Interviewer: A tryptophan sits on one of the helices at this site, among leucines and alanines. The target is 2-amino-4-hydroxy-6-hydroxymethyldihydropteridine pyrophosphokinase from a Deltaproteobacteria bacterium.

Its sequence: MEEVFIGFGSNLQDPKARLGEALSWLLALDSVSLVALSSLYRSEPVGLEDQPWFFNGVAWVRSELGARQILGSLQEIENRMGRVRRVPMGPRIIDLDLLLVGQRVIQEHGLQVPHPRMHLRRFVLEPMAEICPWVSHPVLGKTAKELLLELQDTKAVEMVGPWGVPGC

The starting minibinder, 87 residues: SSEDRFRAAREFLKEVEKNPELSADFREFLRRMIERIDEYLSGENRDEAKREMRELFREYLRRSSISPLEAEVMFYLAVVVFVYLPQ

The two are predicted to dock like this:
Amino acid sequence: MEEVFIGFGSNLQDPKARLGEALSWLLALDSVSLVALSSLYRSEPVGLEDQPWFFNGVAWVRSELGARQILGSLQEIENRMGRVRRVPMGPRIIDLDLLLVGQRVIQEHGLQVPHPRMHLRRFVLEPMAEICPWVSHPVLGKTAKELLLELQDTKAVEMVGPWGVPGC
Amino acid sequence: SSEDRFRAAREFLKEVEKNPELSADFREFLRRMIERIDEYLSGENRDEAKREMRELFREYLRRSSISPLEAEVMFYLAVVVFVYLPQ
Repeated sequence: MEEVFIGFGSNLQDPKARLGEALSWLLALDSVSLVALSSLYRSEPVGLEDQPWFFNGVAWVRSELGARQILGSLQEIENRMGRVRRVPMGPRIIDLDLLLVGQRVIQEHGLQVPHPRMHLRRFVLEPMAEICPWVSHPVLGKTAKELLLELQDTKAVEMVGPWGVPGC
Repeated sequence: SSEDRFRAAREFLKEVEKNPELSADFREFLRRMIERIDEYLSGENRDEAKREMRELFREYLRRSSISPLEAEVMFYLAVVVFVYLPQ
């Protein structure tokens, strides 16, 4: 049984609804149980100023699956959502990132845990520190809270509010 | 309590079902879900009602498209069915 942290992101026209749909798929998996879900955040896009802001969050789940099986489930969710809402110029439909799988360190083809850039991203660390500030990054030896306090990323990240469900 | 959450969900879904912007298929899905919630709340065959709610949810989720409004309602239901219900 592993403690798993999953990052969510979308900047499509209805990103809250798209993230809710992705979370519906995640929660419906038999292999996953939710421990906590962060508030919903908005984050400033990197690079192009004309892009819509992203909506982001982090889910903390428990699973008996290995990291590759979890990643495969996340990729299947991304594929289903991309295929259903395909538009000619439709990038960034849903990003589901595998951030942590317990305290494992895995570097295999197509699978890196901890996520290689999570410690550089305010839009990951803010929601992660909200739900589990003491979770440790097994490579850097620092907690989510410590990483957030040390972060040099100046892009804006704002808590938007709860997901609009009771108790969340 | 979890029963309070299910009663609240039932009342919410009854109001949502009236929204004409929802597809006929989605409104029928909500009616079937409300029936399963009522069976759960009756206290008879709770384990079967839970299983049927989860199967119904997964069945509908696999359909081809869900509007933004439907997606928000589905996420609310996912929390009710998979988080508030024990195992």

How do they meet?

Designer: Mainly through binder helices 3 and 4, which lie against the target helix carrying that tryptophan, W25. Every structure and outcome here is computed, not measured. Each step mutates the reference, the best design so far, and is compared with it.

Interviewer: What do F82Y and Y84F do in helix 4?

Designer: Computed binding goes down sharply. Y82 still rests on target L27 and A28, but F84 lacks the hydroxyl and loses the hydrogen bond to target P166's backbone. Binder V83 also leaves target L27.

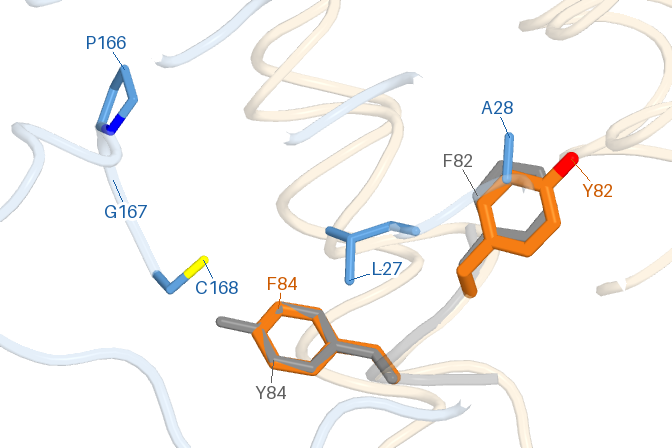
F82Y and Y84F near target L27, A28 and P166, with old side chains gray, new ones orange and target residues blue. These views use one predicted model apiece and draw its polar contacts as dashes; the text counts only contacts that most of the models share.

Interviewer: And R58H in helix 3, with I66W in the following loop?

Designer: A large predicted loss. Histidine keeps the hydrogen bond to target A28's backbone but, shorter and mostly neutral, drops the salt bridge to target D30. W66 settles against target E21, while binder R62 leaves target W25.

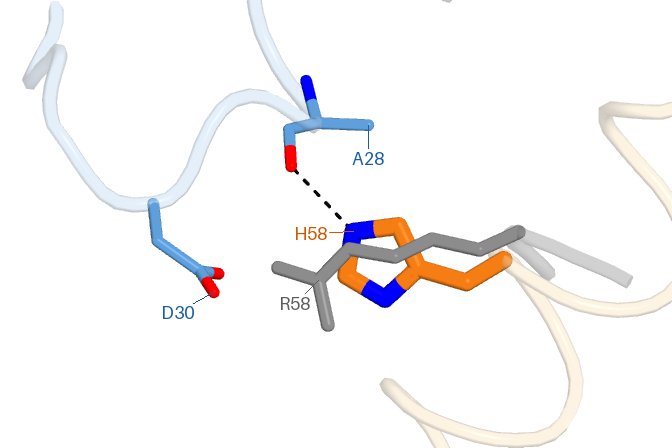
R58H with target A28 and D30.

Interviewer: What about S64G in that loop and F75L in helix 4?

Designer: Predicted affinity is about unchanged, so the reference stays. S64 has little contact to lose. Leucine gives up target L37 but keeps phenylalanine's other partners, target G20, L23, S24, W163 and V165, suggesting the ring is dispensable.

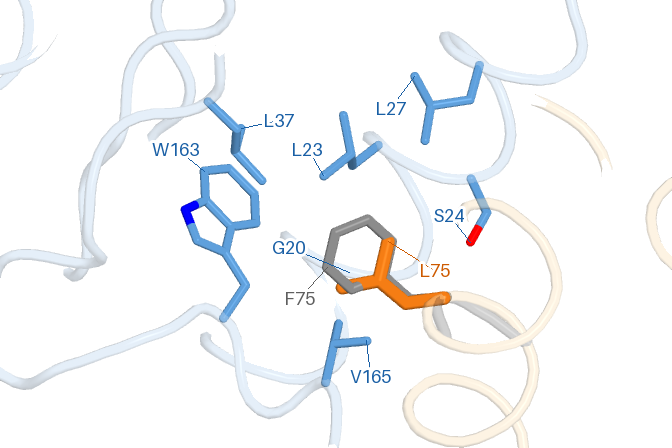
F75L among target G20, L23, L37 and W163.

Interviewer: How about R58N, A71R and V83Y?

Designer: The variant is expected to be a much weaker binder, with no reliable placement. Asparagine cannot replace the salt bridge to target D30, and the larger residues may crowd target A17, beside A71, and target L27 and L34, beside V83.

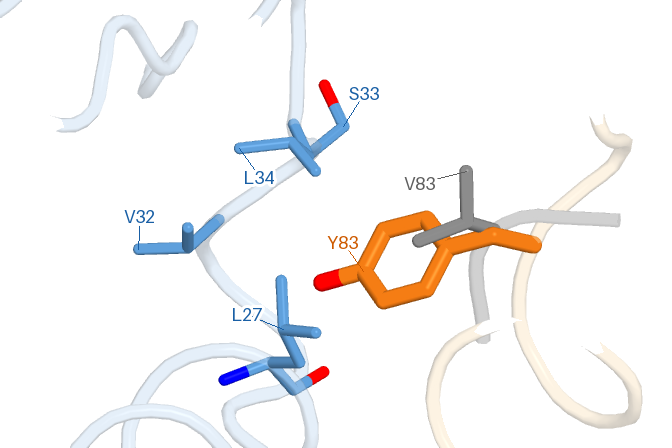
V83Y near target L27 and L34, with the variant laid onto the earlier design's pose.

Interviewer: L61V with E72Y?

Designer: Predicted affinity decreases steeply, and the docking becomes uncertain. L61, in helix 3, lies across target S24 and W25, which valine may be too short to span. Tyrosine also adds bulk where E72 meets target A17.

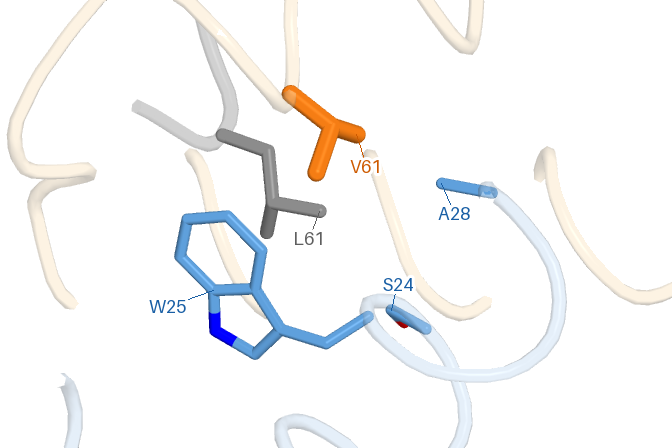
L61V beside target S24 and W25.

Interviewer: R62E, S65T and V79I?

Designer: A predicted gain, and this becomes the reference. E62, in helix 3, keeps arginine's contact with target W25, while loop residue T65 has no steady partner. In helix 4, the larger I79 trades target V165 for L27. Binder F75 also releases target V165, which binder F12 picks up, and binder E72 reaches target P166. Better hydrophobic packing may help, but no mutation can be credited alone.

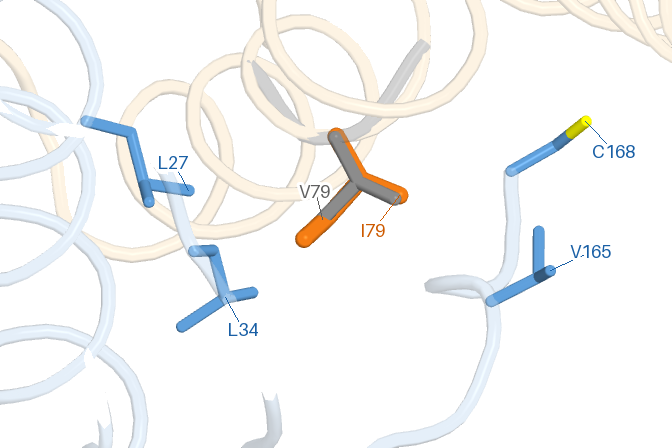
V79I among target L27, L34 and V165.

Interviewer: From there, F75W and F82L?

Designer: Computed binding falls a long way, and no dependable complex emerges. Tryptophan may be too large for the space by target G20 and L23, while leucine removes the ring covering target L27 and A28.

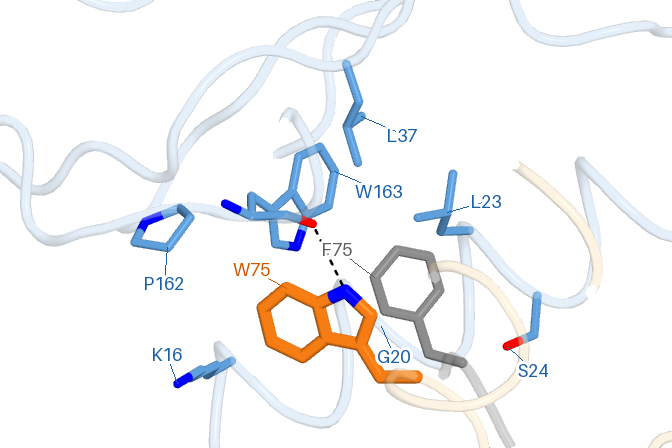
F75W near target G20, L23 and W163.

Interviewer: E72I and F82W, both in helix 4?

Designer: That pair is predicted to bind far more weakly, although W82 keeps its packing and adds a hydrogen bond to target L27's backbone. I72 holds target A17 but exchanges P166 for K16. Binder F12 loses target V165 and P166, and binder I66 loses target E21, which may outweigh the new bond.

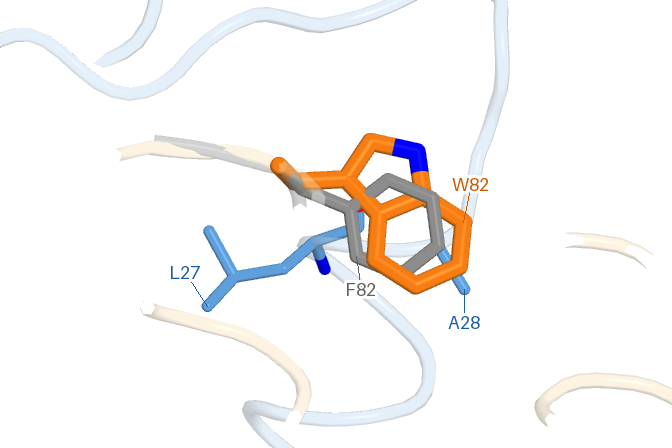
F82W with target L27 and A28.

Interviewer: What happens with F57W, A71D and A78L?

Designer: Predicted affinity decreases greatly, leaving the pose unresolved. F57 lies on target S24 and A28, A71 on target A17, and A78 on target S24 and L27. Extra bulk or a buried charge could keep these helices apart.

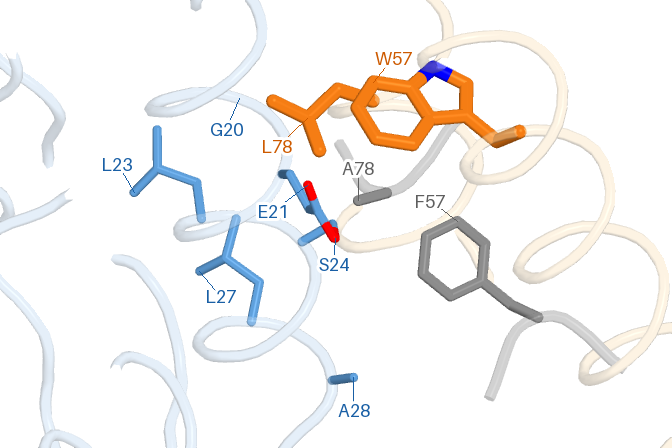
A78L and F57W near target S24, L27 and A28.

Interviewer: F12M in helix 1, together with F82I?

Designer: The predicted loss is large. Each replacement for a ring covers less: M12 keeps target V165 but not P166, and I82 keeps target A28 but not L27. Binder I79 leaves target L27 too. New bonds from binder R54 to target A28 and D30 apparently cannot compensate.

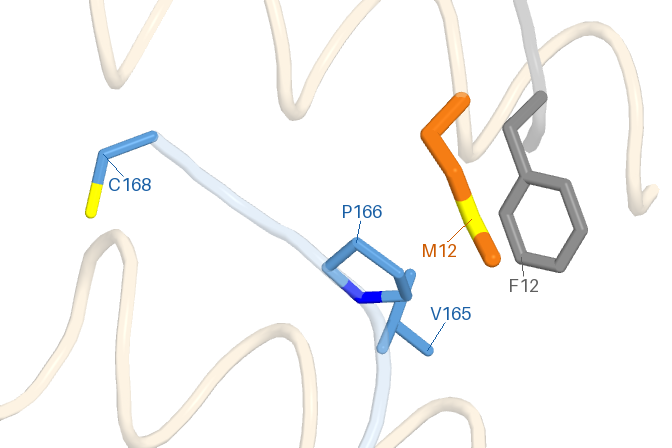
F12M beside target V165 and P166.

Interviewer: E62A with F75W?

Designer: Computed binding goes down heavily, without a trustworthy pose. Alanine removes most of the side chain lying on target W25. Both F75W variants behave alike, hinting at crowding, though neither isolates it.

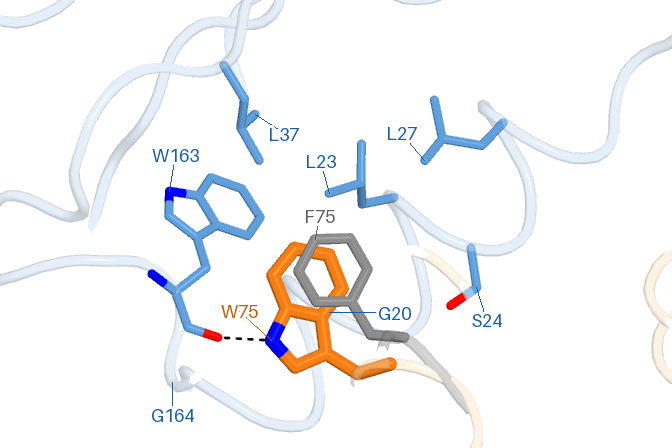
F75W among target G20, L23, L37 and W163.

Interviewer: V16A, I66L and V83S?

Designer: This is expected to be a far weaker binder. Position 16, in helix 1, has no steady target contact, and L66 still meets target E21. Small, polar S83 only grazes target L34, where valine covers both L27 and L34. Binder R58 also loses its bonds to target A28 and D30, with binder R54 moving in.

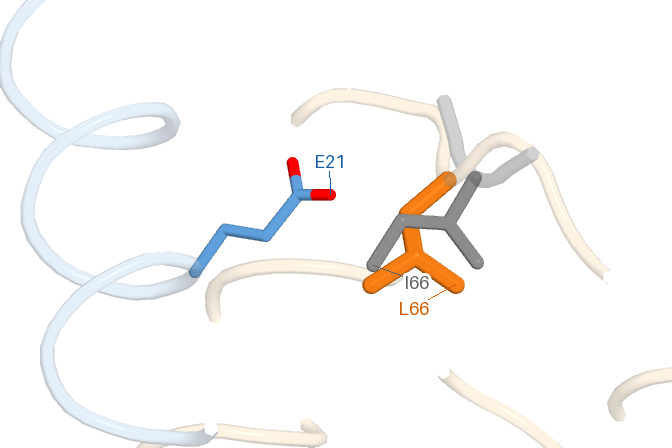
I66L beside target E21.

Interviewer: L61A and F75L?

Designer: A steep predicted loss, with no convincing binding mode. Since F75L is tolerated earlier, albeit in another background, suspicion falls on L61A, which removes the leucine covering target S24 and W25.

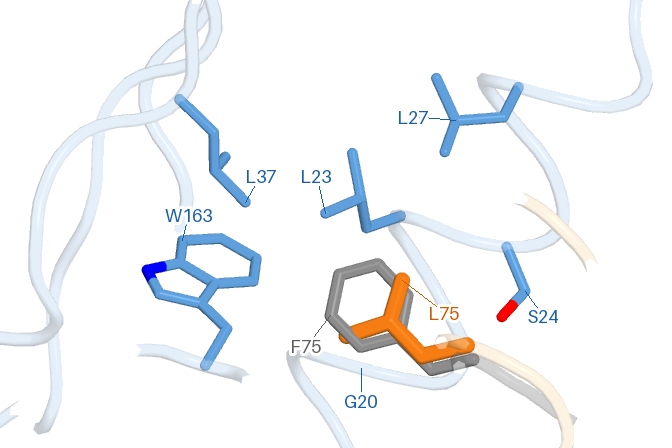
F75L near target G20, L23 and L37.

Interviewer: A49S, M74A and F75A?

Designer: The design is predicted to bind much more weakly. Position 49, in helix 3, stays off the target. In helix 4, A74 gains a backbone hydrogen bond to target S24. A75 keeps its own, and target G20, but loses L23, L37 and W163. Binder I79 shifts from target L27 to L23, and binder F12 and F57 lose target V165 and A28 respectively. Which change matters is unclear.

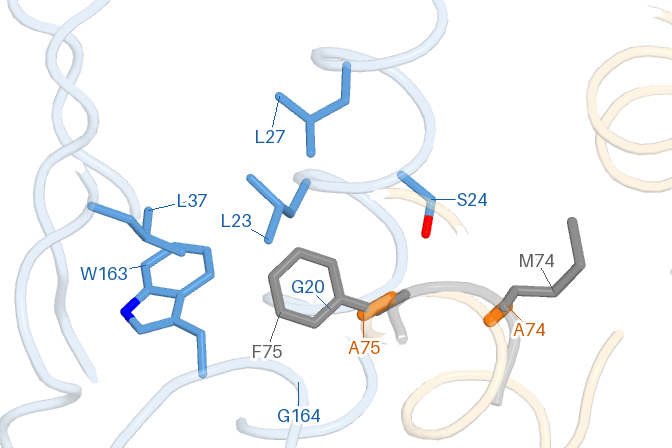
F75A and M74A near target G20, L23 and S24.

Interviewer: F12Y, E62F and F82H?

Designer: Predicted affinity drops sharply, and the binder finds no well-defined position. Two phenylalanines become more polar against nonpolar partners, F12 at target V165 and P166 and F82 at target L27 and A28. F62 adds bulk beside target W25.

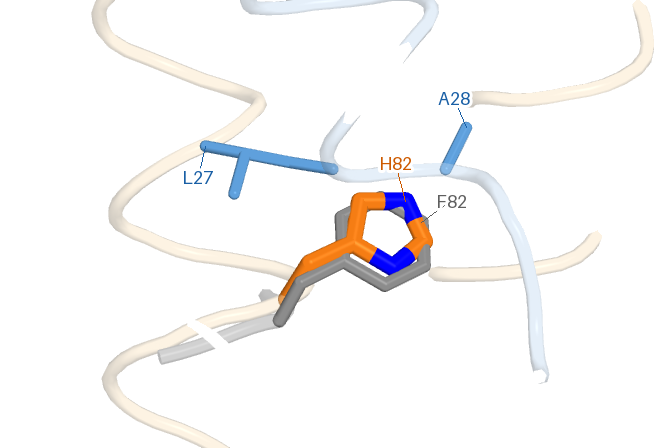
F82H with target L27 and A28.

Interviewer: L61F, A71F and F75R?

Designer: Computed binding goes far down, and the model cannot place the binder reliably. The new rings may crowd target W25 and A17, while arginine brings charge toward hydrophobic target L23, L37 and W163.

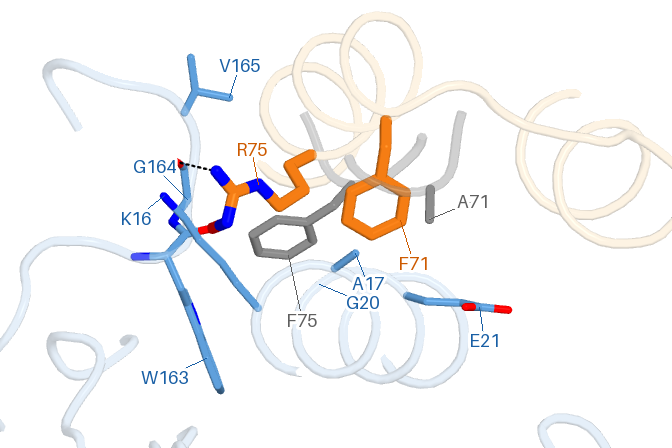
F75R and A71F near target A17, G20 and W163.

Interviewer: R32E, L61K and I79L?

Designer: These bring a large predicted loss. Position 32, in helix 2, makes no steady target contact. Lysine keeps target W25 but loses S24, as does binder F57. L79 holds target L27 and adds C168, while binder F12 and E72 release target V165 and P166 respectively. Lysine may pack less snugly than leucine.

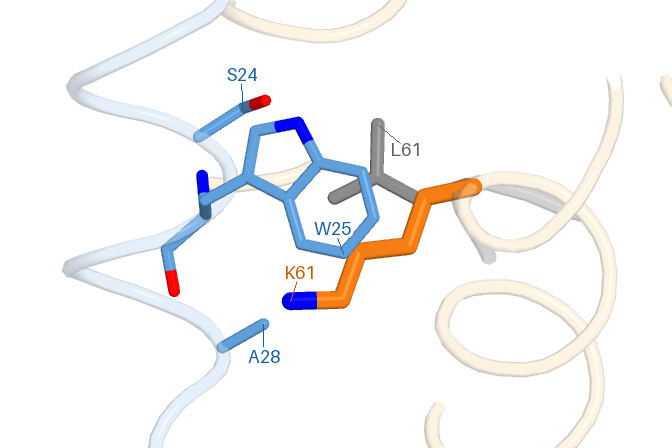
L61K beside target S24 and W25.

Interviewer: I66P and F75A?

Designer: Predicted affinity increases, making this the reference. Proline keeps the contact with target E21 and may stiffen the loop. A75 again retains only target G20 and the backbone bond to S24. Binder M74 now bonds to target S24 and binder Y76 reaches target G164, perhaps because the helix sits closer, although binder F12, F57 and E72 each lose a contact. F75A appears in both a predicted loss and a predicted gain, so its companions evidently matter, perhaps retaining M74 or adding P66.

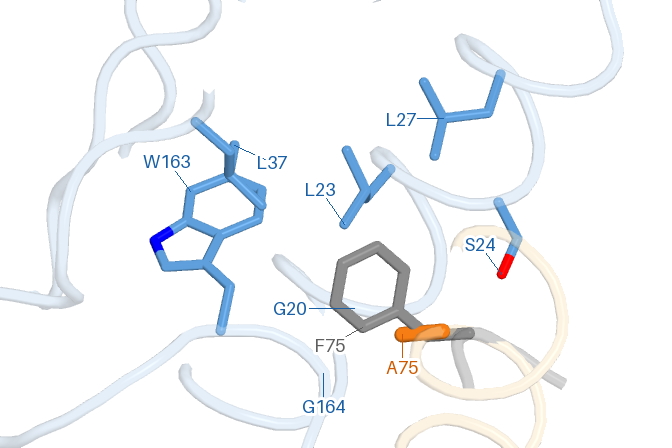
F75A among target G20, L23, S24 and G164.

Interviewer: Which design is best overall?

Designer: That last one, carrying R62E, S65T, I66P, F75A and V79I. It is predicted to bind more tightly than the start, with a confidently modelled interface.

Its sequence: SSEDRFRAAREFLKEVEKNPELSADFREFLRRMIERIDEYLSGENRDEAKREMRELFREYLERSTPSPLEAEVMAYLAIVVFVYLPQ

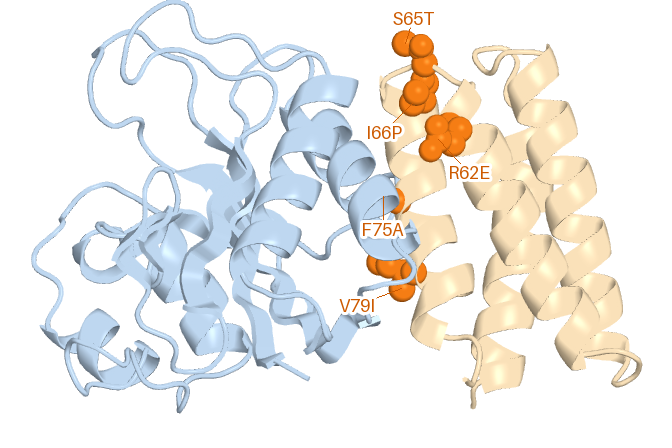
The final complex, target pale blue and binder pale orange, with side chains that differ from the start as orange spheres.

Interviewer: What does this target want from a binder?

Designer: The predictions favor a close, mostly hydrophobic fit: binder F57 and L61 over target S24 and W25, I79 on target L23, and F82 and V83 around target L27. Small A71 and A78 appear to suit the helix crossing, and position 75 can be small in the right company.

At the edges, they favor R58 pairing with target D30, E62 lying on target W25 and pairing with target R80, P66 by target E21, and F12 and Y76 against target P166.

They disfavor variants that replace L61 or F82, make position 83 polar, or put tryptophan or arginine at 75. Because mutations always come in groups, each of these preferences is an inference.